# A helical minibinder on the strand surface of an IrrE-like domain

The binder covers a patch of β-strands and adjoining loops on the IrrE N-terminal-like domain-containing protein of Orenia metallireducens. Aliphatic and aromatic side chains make up much of this surface, with polar groups along its edges. Structures and binding outcomes here are all computed, with no experimental measurement behind them.

Target sequence: MRRIKHAEIEARRFLAEHRLSLPLNLEEVAKLLDTKITYASFQGDGAILYKGNKYNLIIANKNQELGQLRFNIAHEISHCLLKHEGTFFHTHPGNDKPIYEKCADTCASELLIPRLELKRKYPLFNGDVKKLKKHFMVSEKAMVTKLQILNLSYTNTFYR

Starting sequence of the 64-residue binder: MSIKAQLRELKIKAESLKEKDPKMANTLDQIIDSFLESDEPDLDEDIVEFLDEIIDYYFRKNSQ

Predicted starting complex, target first:
Amino acid sequence: MRRIKHAEIEARRFLAEHRLSLPLNLEEVAKLLDTKITYASFQGDGAILYKGNKYNLIIANKNQELGQLRFNIAHEISHCLLKHEGTFFHTHPGNDKPIYEKCADTCASELLIPRLELKRKYPLFNGDVKKLKKHFMVSEKAMVTKLQILNLSYTNTFYR
Amino acid sequence: MSIKAQLRELKIKAESLKEKDPKMANTLDQIIDSFLESDEPDLDEDIVEFLDEIIDYYFRKNSQ
Repeated sequence: MRRIKHAEIEARRFLAEHRLSLPLNLEEVAKLLDTKITYASFQGDGAILYKGNKYNLIIANKNQELGQLRFNIAHEISHCLLKHEGTFFHTHPGNDKPIYEKCADTCASELLIPRLELKRKYPLFNGDVKKLKKHFMVSEKAMVTKLQILNLSYTNTFYR
Repeated sequence: MSIKAQLRELKIKAESLKEKDPKMANTLDQIIDSFLESDEPDLDEDIVEFLDEIIDYYFRKNSQ
């Protein structure tokens, strides 16, 4: 089964279908998927998704850097977009479907850092990770991971 | 009833989950406390309804 590739394709299709611009507005995406986003402080990293009968609810842990917070939200949104079966989803390990988590990561990465837009911006920023991550409003980890997947070289200006 | 009064009732309900699912009960308790301590009134009755549904889900999950 090509579930990982399918997750990437679905993310790309979703962005095009709804004509969503970058940097991605996660509140708009959530609305399109009948999902509310709320913020709380709690132990652990990440977010929680509950798929309700009428609406879905994401409770995002607000004690994160913005890029990580946006990825955590996009990850839970991706469970909704990919129509993953289940009522309750965590960003923590231990759920029954590790493939769902990998697909959600892939979908979230494509939603926040679309392959075509990255290829377009990459030469304009000369592969500078600091400029690229600011453009997409993502963490350095997410940005570097996407560049590595695409086999694109980069400069890391993180150490002044 | 105010949103914060409803949240306080939910906190009591979530505490009763502690014997069945202590990890989730603690997480829900922290989330509710976070909402109760918030100065921002962006919370609405939908959030209270969802939290109630989450607590009920975990009671059912642990009931067999």

In the starting model, binder helix 2 sets Ile31 against target Ala40, Phe42 and Ile59, while binder Gln30 and Ser34 hydrogen-bond to the target backbone. Helix 3 runs from target Thr38 past Tyr55, Leu57 and Tyr50 to Phe88. Between the helices, binder Asp44 forms a salt bridge with target Lys36. Each step makes replacements in the incumbent, the best design so far, and is judged against it.

## The two helices against the strands

Step 1 introduces Ile47Asn and Glu53Thr, which are expected to weaken the complex. Binder Ile47 packs against target Thr38, whereas asparagine hydrogen-bonds to it. Binder Thr53 keeps the contact with target Tyr50 and adds Phe88. The new hydrogen bond may not repay the lost nonpolar packing, although either replacement could be responsible. The starting design remains the incumbent.

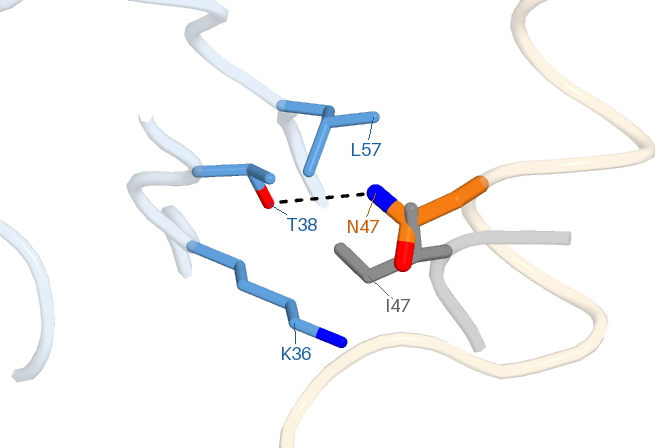
Ile47Asn beside target Lys36, Thr38 and Leu57, with the old side chain gray, the new one orange and target residues blue. Throughout, dashed lines are the polar contacts of just the one model drawn; only those that persist from model to model count as bonds in the text.

In step 2, with Ile31Phe and Ile54Leu, predicted binding gets much worse. The variant has no reliable docked arrangement, so its contacts cannot be read. In the incumbent, Ile31 sits among target Ala40, Phe42 and Ile59, and Ile54 rests on target Tyr50. A phenyl ring may be too bulky for the first site, but the leucine cannot be cleared of blame. Both are discarded.

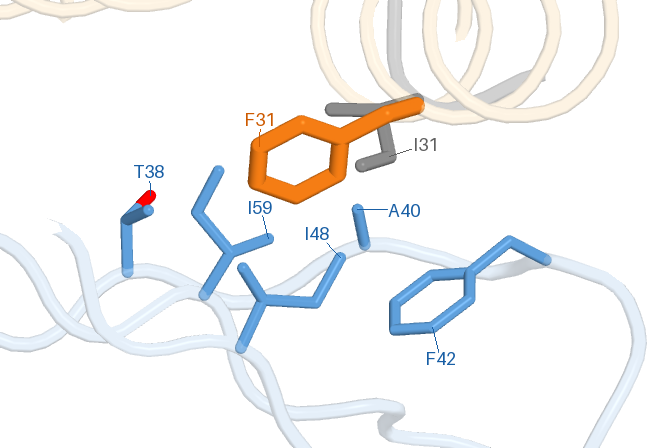
Ile31Phe laid onto the earlier design's pose, near target Ala40, Phe42 and Ile59.

The Leu43Ile and Ile54Val variant of step 3 shows essentially unchanged predicted binding. Binder position 43, in the loop, goes from no stable contact to grazing target Thr38. Val54 retains target Tyr50 and also meets Phe89, suggesting that a smaller β-branched side chain suffices there. The incumbent stays.

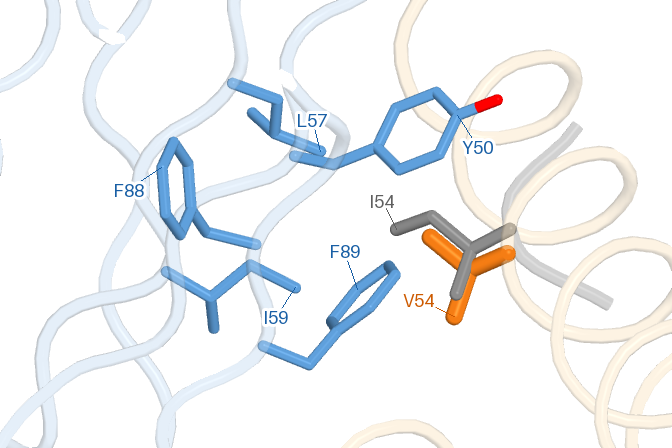
Ile54Val with target Tyr50, Phe88 and Phe89.

Step 4, Ser34Tyr with Ile54Trp, is a large predicted setback. Binder Tyr34 still lies on target Ala40 and Ser41 and reaches Lys62, but serine's hydrogen bond to the Ser41 backbone is gone. Binder Trp54 leaves target Tyr50 for Ile48 and Phe88. Both large rings seem to trade a close fit for different neighbors, and neither is kept.

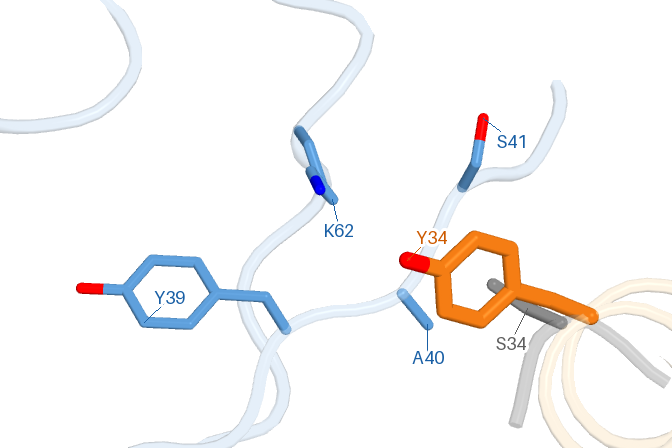
Ser34Tyr with target Ala40, Ser41 and Lys62.

## Helix 3 and the central hydrophobic patch

Step 5 combines Asp46Glu and Phe50Thr, which stabilize the modelled complex. Binder Asp46 only brushes target Lys36, whereas glutamate forms a salt bridge with it, lies against target Tyr55 and gains a backbone hydrogen bond with that residue. Binder Phe50 packs on target Tyr55 and Leu57; threonine keeps Leu57, adds target Tyr50 and hydrogen-bonds to Tyr55, as binder Glu49 now does too. Removing the ring may let the helix settle against these polar partners, though the two contributions cannot be separated. This variant becomes the incumbent.

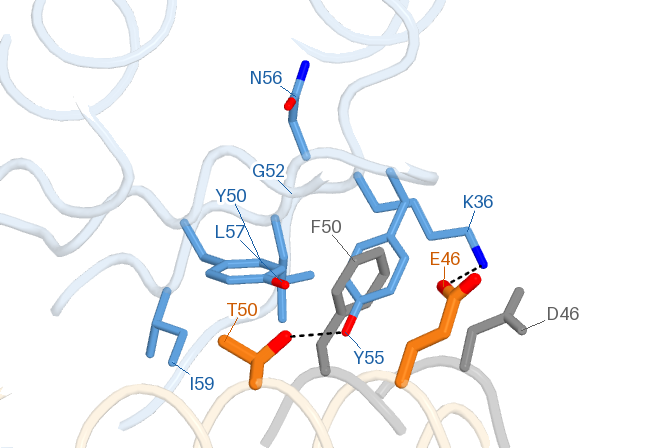
Phe50Thr and Asp46Glu with target Lys36, Tyr50, Tyr55 and Leu57.

For Ile31Tyr and Phe35Asn in step 6, binding is predicted to fall sharply. Binder Tyr31 loses target Phe42 and extends toward Thr38 and Tyr39, hydrogen-bonding to the former. Asn35 gives up phenylalanine's packing on target Thr38 and Ala40. The binder shifts, and its Gln30 and Ser34 lose their packing on target Gln43 and Ser41. As in step 2, a ring at position 31 may displace helix 2. The pair is dropped.

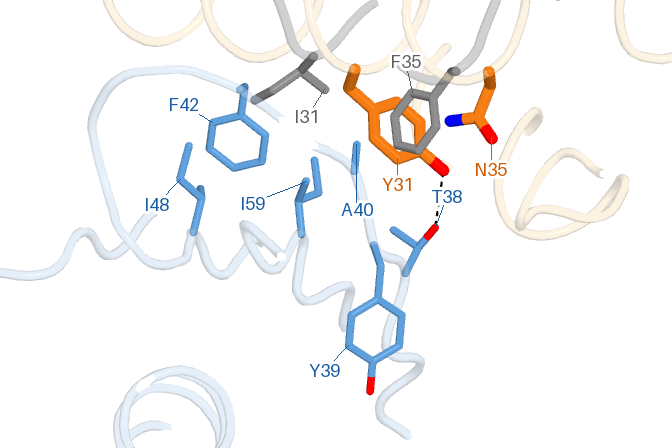
Ile31Tyr and Phe35Asn with target Thr38, Tyr39, Ala40 and Phe42.

Step 7 brings Ile32Leu and Leu51Phe, which are expected to strengthen the complex. Binder position 32 has no lasting target contact with either side chain. Leu51 scarcely reaches target Ile59, while phenylalanine covers both Leu57 and Ile59. Binder Asp42 and Ile47 also gain backbone hydrogen bonds with target Thr38 and Tyr55, respectively, although the Glu49 bond disappears. Filling space over the aliphatic patch is a plausible explanation, but an indirect effect of Leu32 is possible. Both are carried forward.

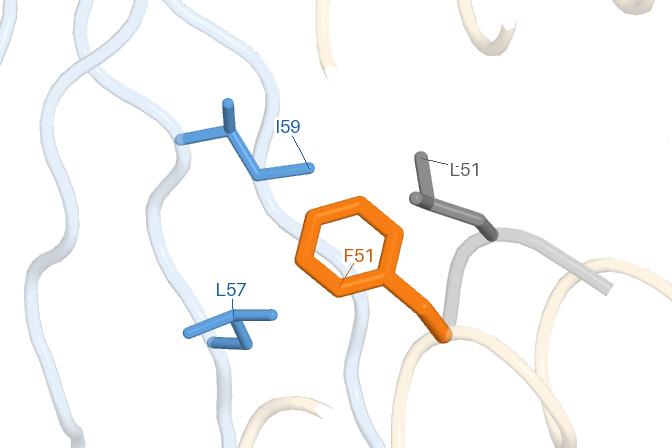
Leu51Phe with target Leu57 and Ile59.

## The aromatic residues around the rim

With Tyr57His and Tyr58Phe in step 8, predicted binding stays about where it was. Near the end of helix 3, His57 keeps the tyrosine's contacts with target Thr87 and Phe88, and Phe58 still rests on Phe88. Neither tyrosine hydroxyl appears necessary. The incumbent is retained.

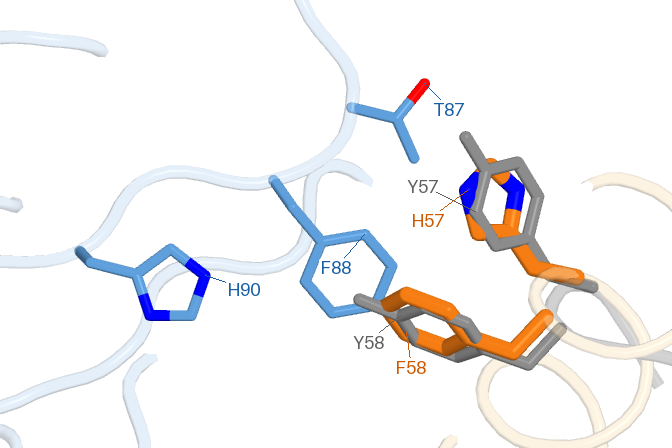
Tyr57His and Tyr58Phe with target Thr87, Phe88 and His90.

The step 9 variant, carrying Thr50Leu, Tyr57His and Tyr58Phe, shows little change in predicted binding. Binder Leu50 packs on target Tyr50, Tyr55 and Leu57 without threonine's hydrogen bond, and the backbone bonds from binder residues 46 and 47 to Tyr55 also lapse. Positions 57 and 58 behave as in step 8, so the comparison isolates leucine as roughly neutral. Added packing may offset the lost polar contacts. Nothing is adopted.

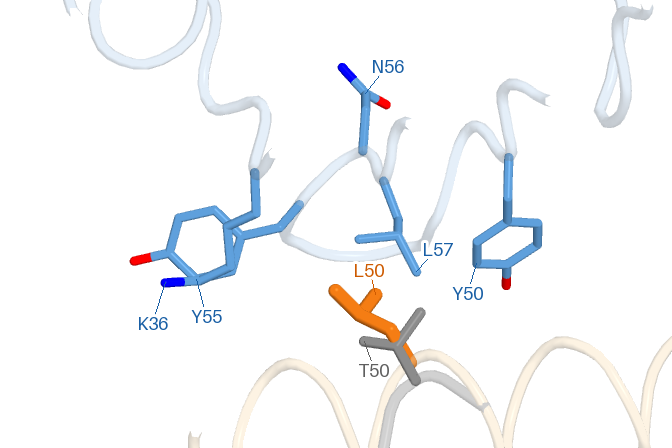
Thr50Leu with target Tyr50, Tyr55 and Leu57.

Step 10, comprising Thr27Asn, Glu53Asp and Ile54Arg, is a major setback in the prediction. No dependable binding mode emerges. In the incumbent, Thr27 lightly touches target Phe42 and Ile48, Glu53 hydrogen-bonds to target Tyr50 and Asn53, and Ile54 packs on target Tyr50 and Phe88. A long, charged arginine probably fits poorly between those rings, and the shorter aspartate may miss its partners. None of the three can be singled out, and all are discarded.

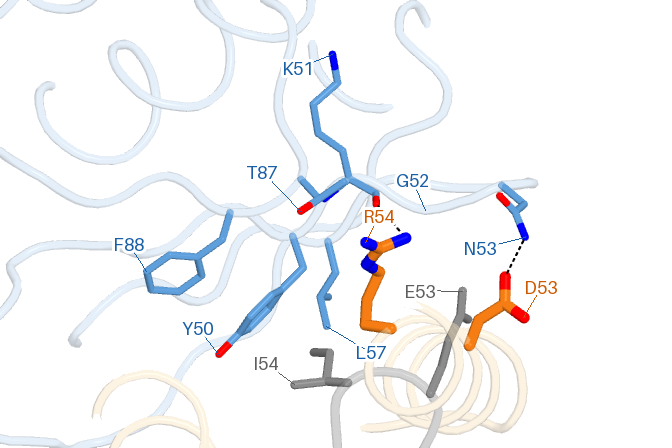
Ile54Arg and Glu53Asp with target Tyr50, Asn53 and Phe88.

In step 11, Phe35His and Tyr58Phe leave the modelled complex about as stable as before. Binder His35 keeps target Thr38 but loses Ala40, while Phe58 stays on target Phe88. Position 35 apparently accepts a smaller, more polar ring. The incumbent stands.

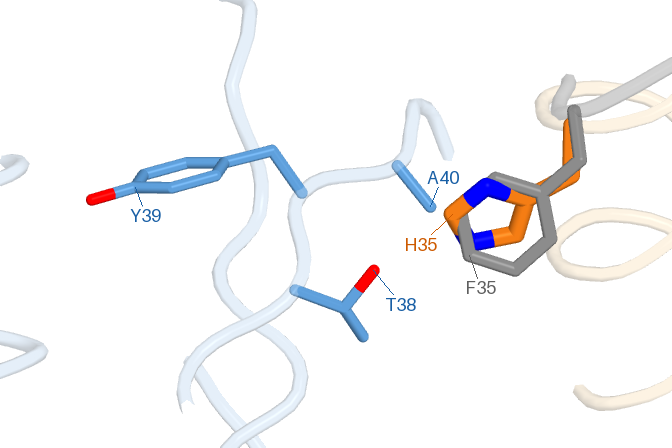
Phe35His with target Thr38, Tyr39 and Ala40.

For Phe35Thr and Tyr58Met in step 12, binding is predicted to hold. Binder Thr35 loses target Thr38 and only skims Ala40, and Met58 takes over the contact with target Phe88. Neither position seems to require a ring, which points further toward Tyr31 as the liability in step 6. The incumbent is unchanged.

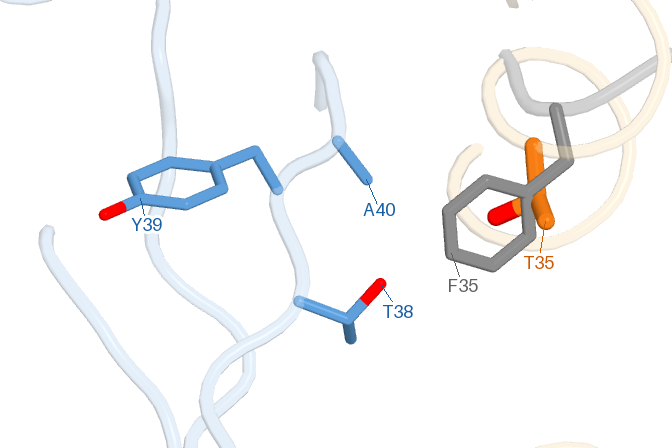
Phe35Thr with target Thr38, Tyr39 and Ala40.

## Helix 2 and the connecting loop

Step 13 makes Ser34Ala and Glu46Asp, which are expected to weaken the complex greatly. Binder Ala34 cannot supply serine's hydrogen bond to the target Ser41 backbone and makes only marginal contact with Ala40 and Ser41. Asp46 preserves glutamate's interactions with target Lys36 and Tyr55, although binder Phe51 slips off target Leu57. The missing hydroxyl is the likelier cause, consistent with step 4, but neither step changes the serine alone. Both replacements are rejected.

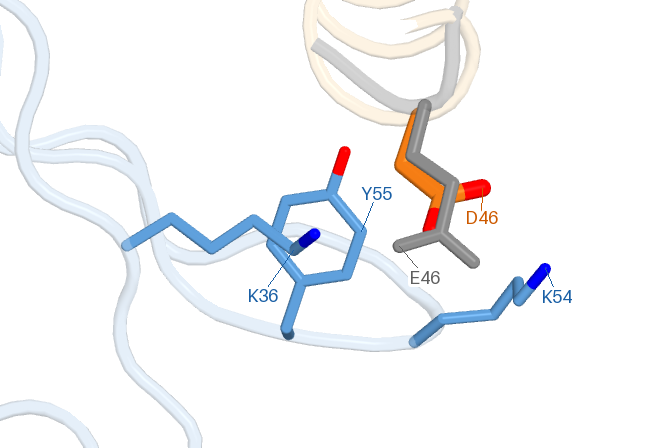
Glu46Asp with target Lys36, Lys54 and Tyr55.

With Ile31Arg, Phe35Ser and Glu53Gln in step 14, predicted binding gets far worse. The binder cannot be placed with confidence. Arginine would bring bulk and charge to the nonpolar site formed by target Ala40, Phe42 and Ile59. Serine removes the ring that lies on target Thr38, and glutamine neutralizes the acid beside target Tyr50. Since position 35 tolerates threonine, Arg31 is the leading suspect. The incumbent stays.

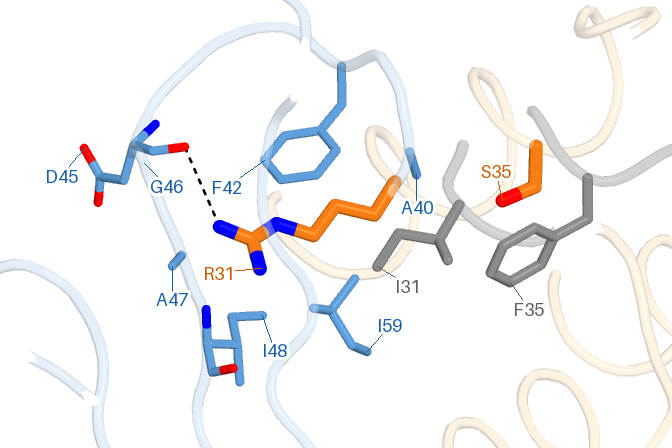
Ile31Arg and Phe35Ser with target Ala40, Phe42 and Ile59.

The step 15 variant, with Asp42Thr, Ile54Val and Tyr58His, shows better predicted binding. In the loop, binder Asp42 offers only a backbone hydrogen bond with target Thr38, whereas threonine both hydrogen-bonds to Thr38 and packs on it and Tyr39. Nearby, binder Glu40 now lies on target Tyr39 and forms a salt bridge with Lys62. Val54 keeps target Tyr50 and Phe88, and His58 keeps Phe88. The new contacts suggest that a better-seated loop explains the gain, though Thr42 is not tested alone. All three enter the incumbent.

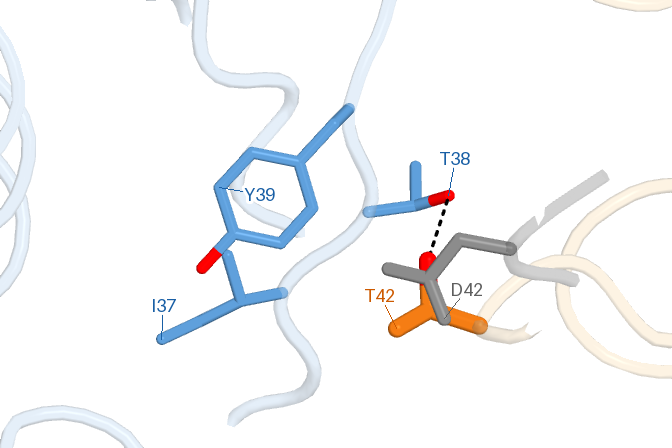
Asp42Thr with target Ile37, Thr38 and Tyr39.

Step 16, Met24Phe with Glu40Trp, is a large predicted setback. Binder residue 24 moves from target Phe88 to Tyr50. Trp40 finds no consistent partner, forfeiting glutamate's packing on target Tyr39 and its salt bridge with Lys62, and binder Thr42 stops packing on target Thr38. The loop probably loses an anchor, although Phe24 may contribute. Neither is kept.

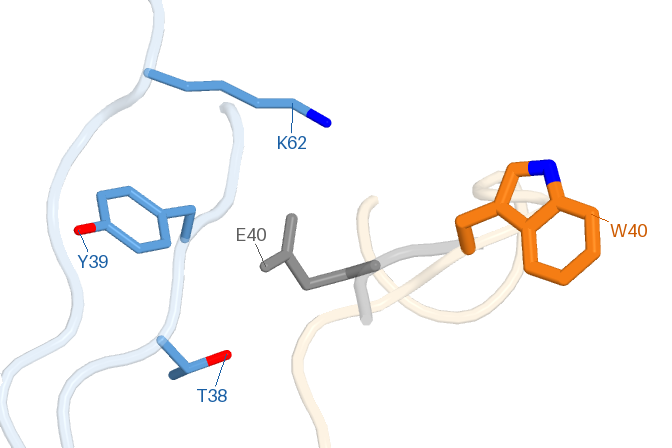
Glu40Trp with target Thr38, Tyr39 and Lys62.

## The complete interface

The best design comes from step 15 and carries Ile32Leu, Asp42Thr, Asp46Glu, Phe50Thr, Leu51Phe, Ile54Val and Tyr58His. It is predicted to bind far better than the starting design, with a confidently modelled interface.

Final sequence: MSIKAQLRELKIKAESLKEKDPKMANTLDQILDSFLESDEPTLDEEIVETFDEVIDYHFRKNSQ

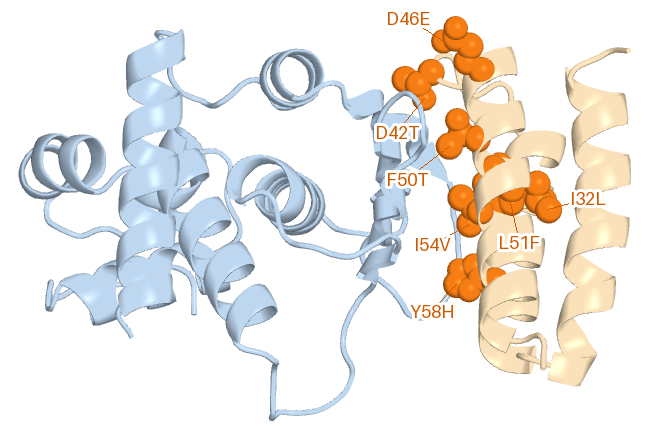
The final complex, with the target pale blue, the binder pale orange and side chains that differ from the start as orange spheres.

Because the replacements come in groups, preferences at single positions are mostly inferences. On helix 2, the predictions favor isoleucine at binder position 31, against target Ala40, Phe42 and Ile59, and serine at 34, bonded to the target Ser41 backbone. In the loop, they favor Thr42 along target Thr38 and Tyr39, with Glu40 facing target Lys62. Acidic residues at binder positions 44 and 46 pair with target Lys36.

On helix 3, they favor nonpolar Ile47, threonine or leucine at 50, Phe51 over target Ile59, and isoleucine or valine at 54 against target Tyr50 and Phe88. Binder Glu53 provides a hydrogen bond to that tyrosine. Positions 35, 57 and 58 are more permissive. The predictions argue against rings or arginine at 31, tryptophan or arginine at 54, loss of the serine at 34, and tryptophan in place of the acid at 40.